Side-chain substitutions in a minibinder against a soybean pentacotripeptide-repeat region

The target is the pentacotripeptide-repeat region of a PRORP domain-containing protein from Glycine subgenus Soja. The site considered here is mostly helical, spanning target residues in the stretch from position 85 to 140, with a few contributed by loops.

Target sequence: MSPQRNDSGSVEGGGCLDCNLWDKMVGLGLKPNIVTFNALINGFCKKKMIKEARKLFDDIAEQDLVPNAITFNTMIDAFCKAGMMEEGFALCNSMLDEGIFPNVSTYNCLIAGLCRNQNVRAAKKLLNEMENYELKFFQMFPPIIA

Starting binder, a 68-residue minibinder: SEKLKKIEKLEKEFSEQAKKANKENYEQVKKDFPNLSDKEAKSLARIITSLQGPPEELEYRKQLILLQ

The two are predicted to dock like this:
């Protein structure tokens, strides 16, 4: 909670904070895993360092790891909030290519992004398609109450 | 077997339907939302297509065939 930790010696928006967890784990003999990457990516996204977050996302494959729904949704949300809708859409398609099905959170990020970028009609179209999809999903996989 | 033939037919029908729907959705998105870039329109159309013909639906229907 100290403001001086954020200002002390490190480049503001710098990669030091994002590498600190990584360096600690390696120093302890631990291998970074997808949870490690998700935490680091989320940290970069919270600081609005989207390019750095994207580079870290791309590095996941170099570690022989596979992004999961949390990984994709974190990046998609960051792109959409930054107005980078082309990148958000493309990442959602990559999610589909990897066989990871987007969920309600994924689509809500895209819809909100479209609204922020004055594409209200496209947002409404996507919302309608999502609602139809949810009806189909519940018919195929009804909630189990017992 | 007959079950495998039904599954192969279903997979082919799903693929052909998705390809046709994606082309139609892309043209409709370009027409309806001309302010989107071509890459945005392509990506959005693919997303819409996957919602209209979800991959989960194909897997569900394949399992129904196996249970017959």
């Amino acid at each position: 909670m100290s403001p001086q930790r954020n200002d002390s010696g490190s480049v503001e928006g710098g990669g030091c904070l994002d590498c600190n967890l990584w360096d600690k784990m390696v120093g302890l003999g631990l291998k970074p895993n997808i949870v490690t990457f998700n935490a680091l990516i989320n940290g970069f996204c919270k600081k609005k360092m989207i390019k750095e977050a994207r580079k870290l996302f791309d590095d996941i494959a170099e570690q022989d790891l596979v992004p999961n729904a949390i990984t994709f949704n974190t990046m998609i949300d960051a792109f959409c909030k930054a107005g980078m809708m082309e990148e958000g859409f493309a990442l959602c398609n990559s999610m589909l290519d990897e066989g990871i099905f987007p969920n309600v959170s994924t689509y809500n990020c895209l819809i909100a992004g479209l609204c922020r970028n004055q594409n209200v009609r496209a947002a409404k179209k996507l919302l309608n398609e999502m609602e139809n999809y949810e009806l189909k999903f519940f018919q195929m996989f009804p909630p189990i109450i017992a | 077997s007959e079950k495998l033939k039904k599954i192969e037919k279903l997979e082919k029908e799903f693929s052909e339907q998705a390809k046709k729907a994606n082309k139609e959705n892309y043209e409709q998105v370009k027409k309806d939302f001309p302010n989107l870039s071509d890459k945005e329109a392509k990506s959005l159309a693919r997303i819409i297509t996957s919602l209209q013909g979800p991959p989960e639906e194909l897997e569900y229907r394949k399992q129904l065939i196996l249970l017959q």

All structures and outcomes below are computed, not measured. Each trial makes substitutions in the current lead, the best binder so far, and is compared with it. The first lead is the starting binder, which has no reliably modelled position on the target.

Trial 1. V29->L, in the binder's first helix, diminishes predicted affinity. Leucine lengthens a hydrophobic side chain, but neither version docks convincingly, so no contact explains the decline.

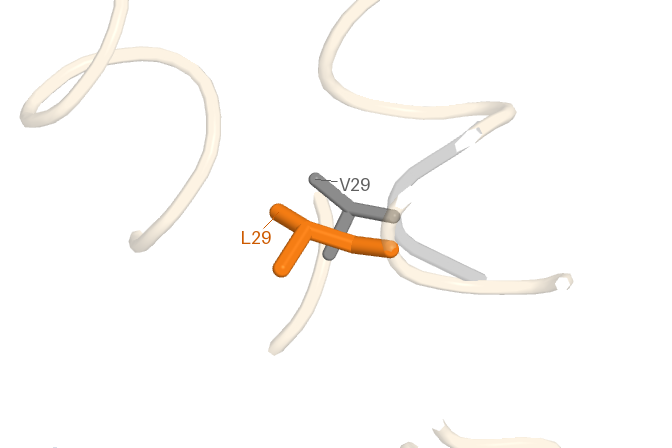
V29->L, with the old binder overlaid on the new pose and no target residue near enough to draw; close-ups show old side chains gray, new ones orange and target residues blue. Throughout, dashed lines are the polar contacts of just the one model drawn; the text counts only contacts that most of the models share.

Trial 2. Predicted affinity after F33->I, I47->L and I48->Q is reduced. These shrink a loop residue, rebranch one side chain in the second helix and make its neighbor polar. The placement stays uncertain, and their effects cannot be separated.

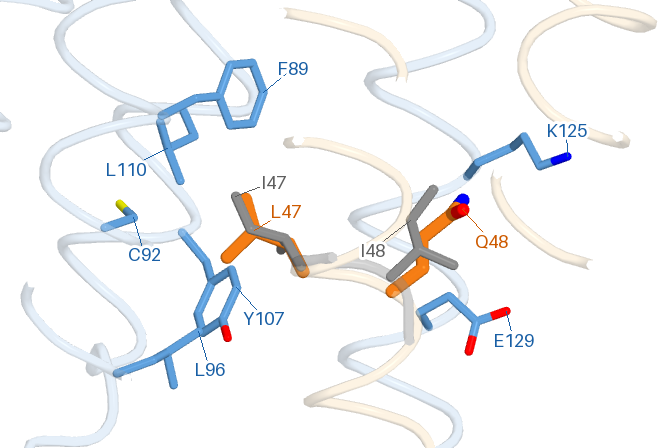
I47->L and I48->Q, with target residues including F89, Y107 and K125.

Trial 3. The modelled interface after E40->D is plausibly less stable. Aspartate keeps the charge but has less reach and generally suits helices less well. Without a dependable pose, the cause remains open.

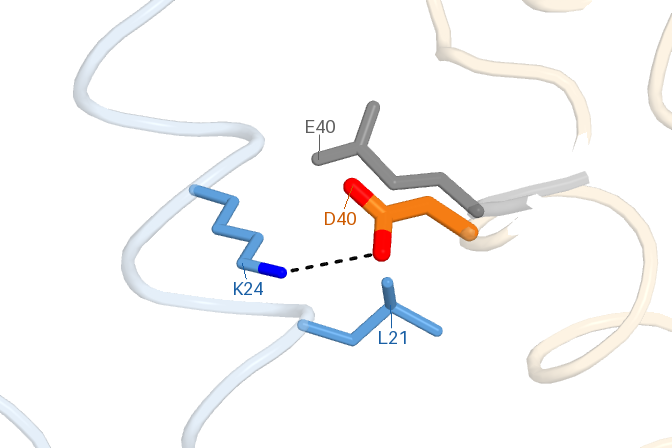
E40->D near target L21 and K24, with the old binder overlaid on the new pose.

Trial 4. In silico, I47->W should lower affinity. A large aromatic ring on the second helix does not settle the binder on the target, and the starting sequence remains the lead.

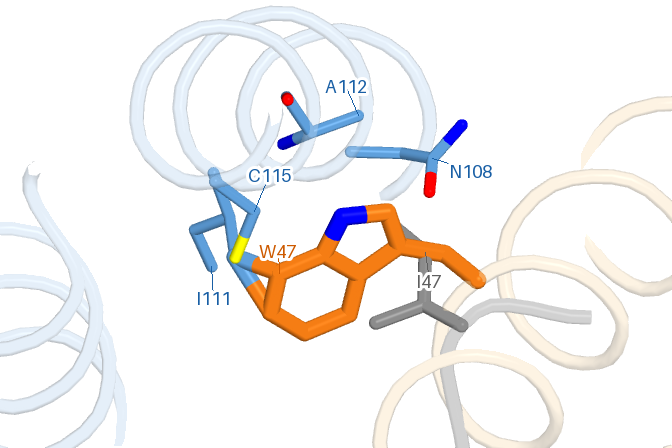
I47->W near target N108, I111, A112 and C115, with the old binder overlaid on the new pose.

Trial 5. Once F33->A is introduced, the predicted interaction strengthens greatly. The binder now takes a well-defined position, with loop residue A33 against target N119. The phenyl ring may have obstructed docking or held the loop in an unsuitable shape. This variant becomes the current lead.

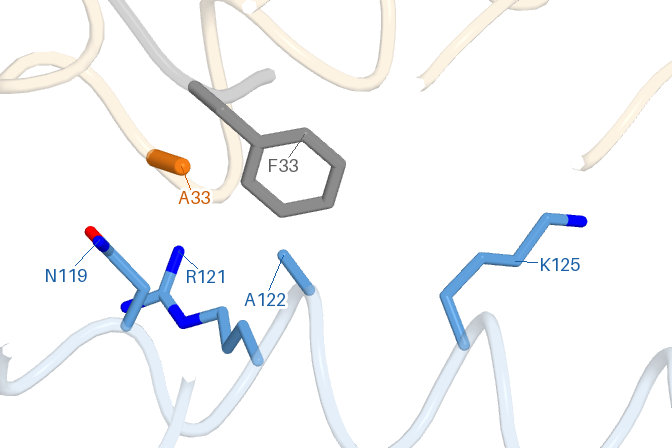
F33->A, with target N119, R121, A122 and K125.

Trial 6. S50->Y, in the second helix, improves predicted affinity and is carried forward. Both residues touch target L96, but an aromatic ring probably covers that hydrophobic side chain better than serine can. Binder L36 also gains contact with target L114, and binder I47 with target N93, while binder P54 leaves target K136.

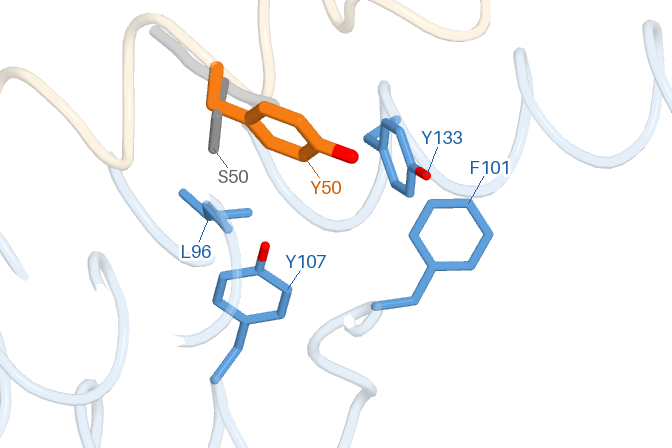
S50->Y, with target L96, F101, Y107 and Y133.

Trial 7. Computed affinity after E56->Q, in the third helix, is reduced. Glutamine lies against target F101 just as glutamate does, while binder L36 shifts from target F89 and L114 to N119. Losing the negative charge may matter, but the local contacts do not show why.

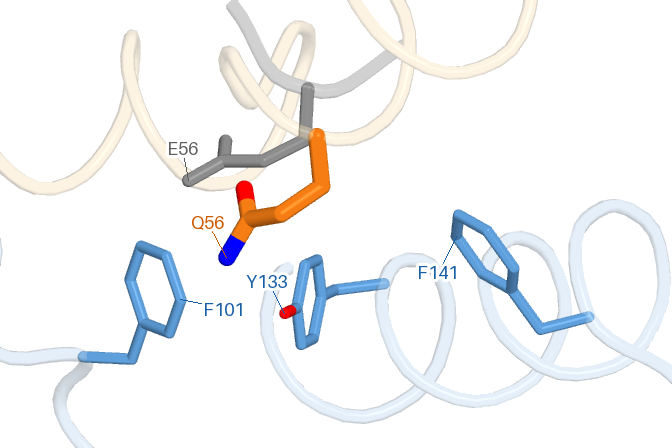
E56->Q, with target F101, Y133 and F141.

Trial 8. The modelled interface after L51->F is plausibly far less stable. Leucine, on the second helix, nestles among target Y107, E129, M130 and Y133, and its backbone hydrogen-bonds to target K136. Phenylalanine reaches target L96 but loses Y107 and the hydrogen bond, suggesting that its rigid ring fits this pocket poorly.

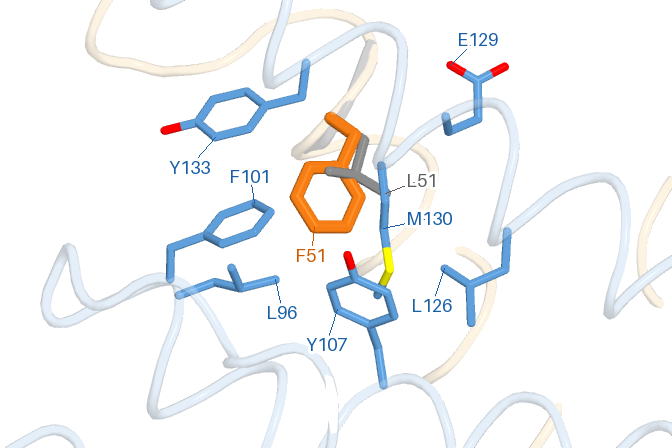
L51->F, with target residues including L96, Y107, M130 and Y133.

Trial 9. In silico, R46->Y should lower affinity sharply. Arginine, on the second helix, rests on target N93 and forms a salt bridge with target D97. Tyrosine touches both and hydrogen-bonds to D97, but a neutral hydroxyl appears a poor replacement for the charge pair. Binder L36 and L44 also lose contact with target F89.

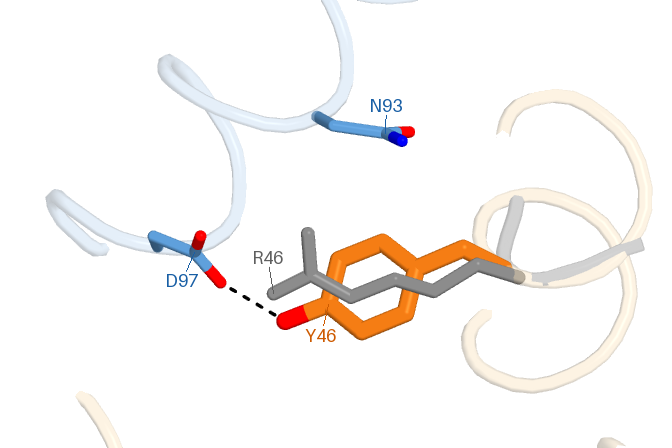
R46->Y, with target N93 and D97.

Trial 10. Once K39->I is introduced, the predicted interaction persists essentially unaltered. Isoleucine still lies against target E86 but cannot form lysine's salt bridge with it. That bridge therefore seems dispensable, perhaps because it is exposed to water. The current lead keeps K39.

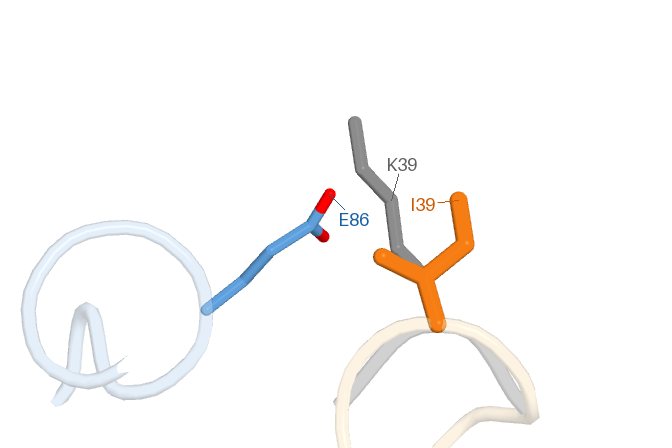
K39->I, with target E86.

Trial 11. Together, Q17->K, V29->L and G53->F improve predicted affinity, and all three enter the current lead. In the first helix, L29 reaches target A122, which valine does not, while binder D32 loses its contact there. Position 17 stays clear of the target, and loop position 53 gives up a marginal contact with target K136. The new leucine packing could help, but no substitution can be credited alone, and V29->L by itself was unfavorable in the starting binder.

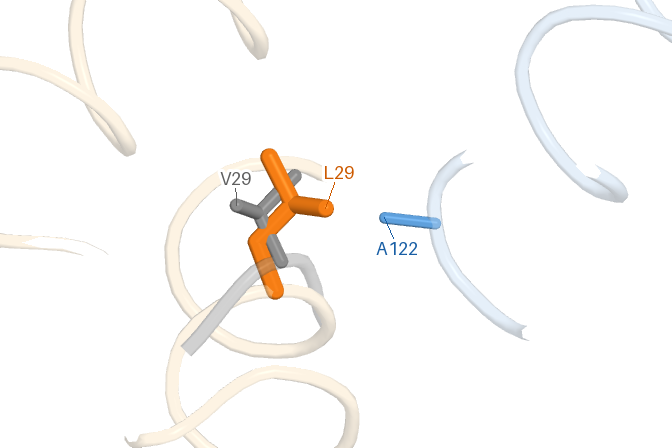
V29->L, with target A122.

Trial 12. Predicted affinity after I48->K is reduced. Isoleucine sits against target K125, presumably along its hydrocarbon stem, whereas lysine only grazes target K125, L126 and E129. Looser packing and neighboring positive charges may outweigh a new salt bridge between binder D32 and target K125. Binder L29 also leaves target A122.

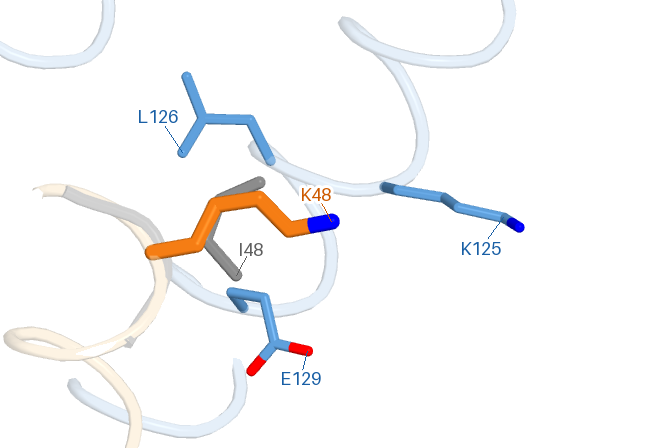
I48->K, with target K125, L126 and E129.

Trial 13. The modelled interface after R46->K, L51->V and E57->P is plausibly much less stable. K46 preserves the contact with target N93 and the bridge to D97. The shorter V51 no longer reaches target Y133. P57 stays against target M140 but loses glutamate's salt bridge with target K136, and proline may distort the third helix. Hydrogen bonds from binder Q52 to target K136 and from binder E56 to target Y133 also disappear. Positions 51 and 57 are the likelier causes, though neither is isolated.

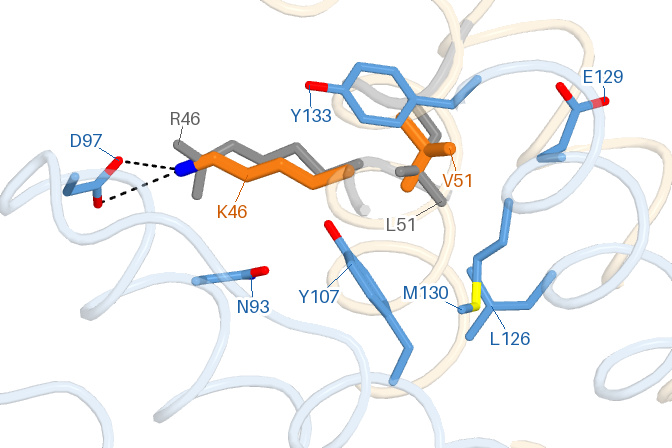
L51->V and R46->K, with target residues including N93, D97, Y107 and Y133.

Trial 14. In silico, R46->D should lower affinity drastically. The binder, previously paired with target D97 through arginine, no longer docks in any dependable way. Placing one carboxylate opposite another probably turns attraction into repulsion.

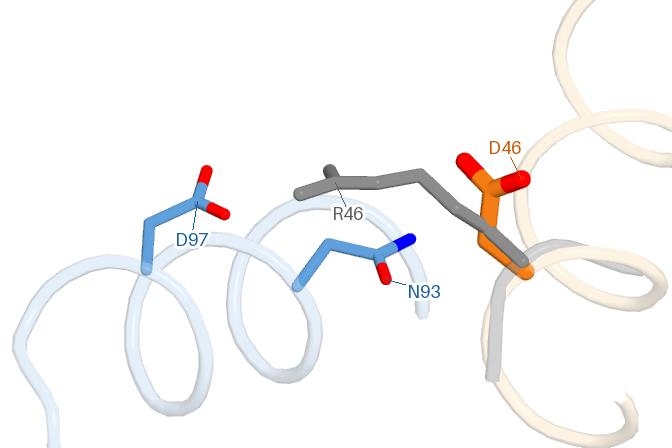
R46->D beside target N93 and D97, with the variant overlaid on the earlier design's pose.

Trial 15. Once I47->A is introduced, the predicted interaction weakens greatly. Isoleucine packs among target F89, C92, N93 and Y107, whereas alanine makes only a backbone hydrogen bond to Y107. A methyl group probably leaves this largely hydrophobic pocket unfilled.

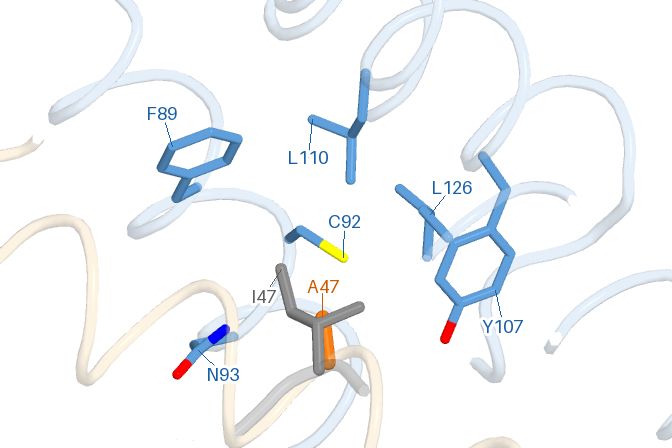
I47->A, with target residues including F89, C92, N93 and Y107.

Trial 16. R46->Q diminishes predicted affinity. Glutamine keeps the contact with target N93 but loses the salt bridge to D97, and a new contact between binder Y50 and target F101 does not compensate. Taken with the tyrosine and aspartate variants, this points to a preference for positive charge at position 46.

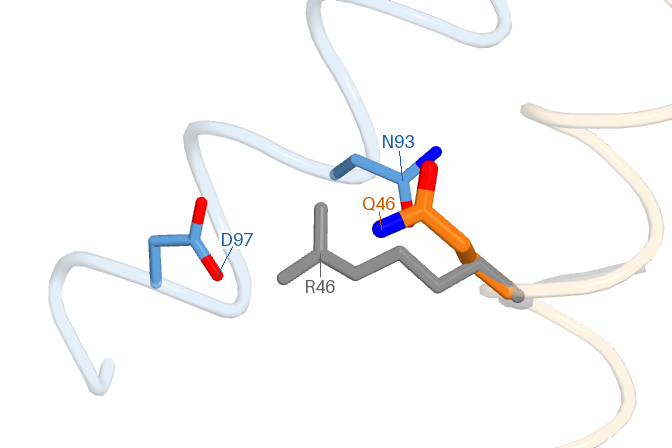
R46->Q, with target N93 and D97.

The best design overall is the lead from trial 11, carrying Q17->K, V29->L, F33->A, S50->Y and G53->F. Its interface is modelled with confidence, and it is predicted to bind far better than the starting binder.

Final binder: SEKLKKIEKLEKEFSEKAKKANKENYEQLKKDAPNLSDKEAKSLARIITYLQFPPEELEYRKQLILLQ

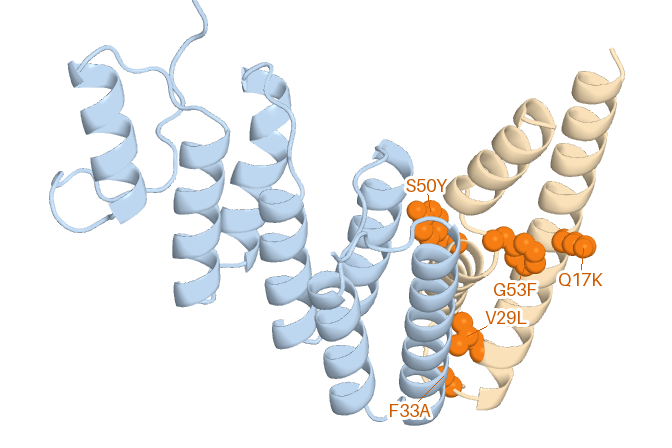
The final complex, with the target pale blue, the binder pale orange and side chains that differ from the start as orange spheres.

The predictions favor an interface carried by the binder's second helix. Its core is a pair of medium-sized aliphatic side chains: I47 among target F89, C92 and Y107, and L51 among target Y107, M130 and Y133. Around them, the models prefer a positive charge at 46 facing target D97, tyrosine over serine at 50 against target L96, and a hydrophobic residue at 48 beside target K125. Loop position 33 does best as a small alanine. In the third helix, glutamate is favored over glutamine at 56, and the bridge from binder E57 to target K136 may be worth keeping, whereas the charge at 39 appears optional. The predictions argue against a bulky residue at 33, a neutral or acidic one at 46, truncation at 47, lysine at 48 and phenylalanine at 51.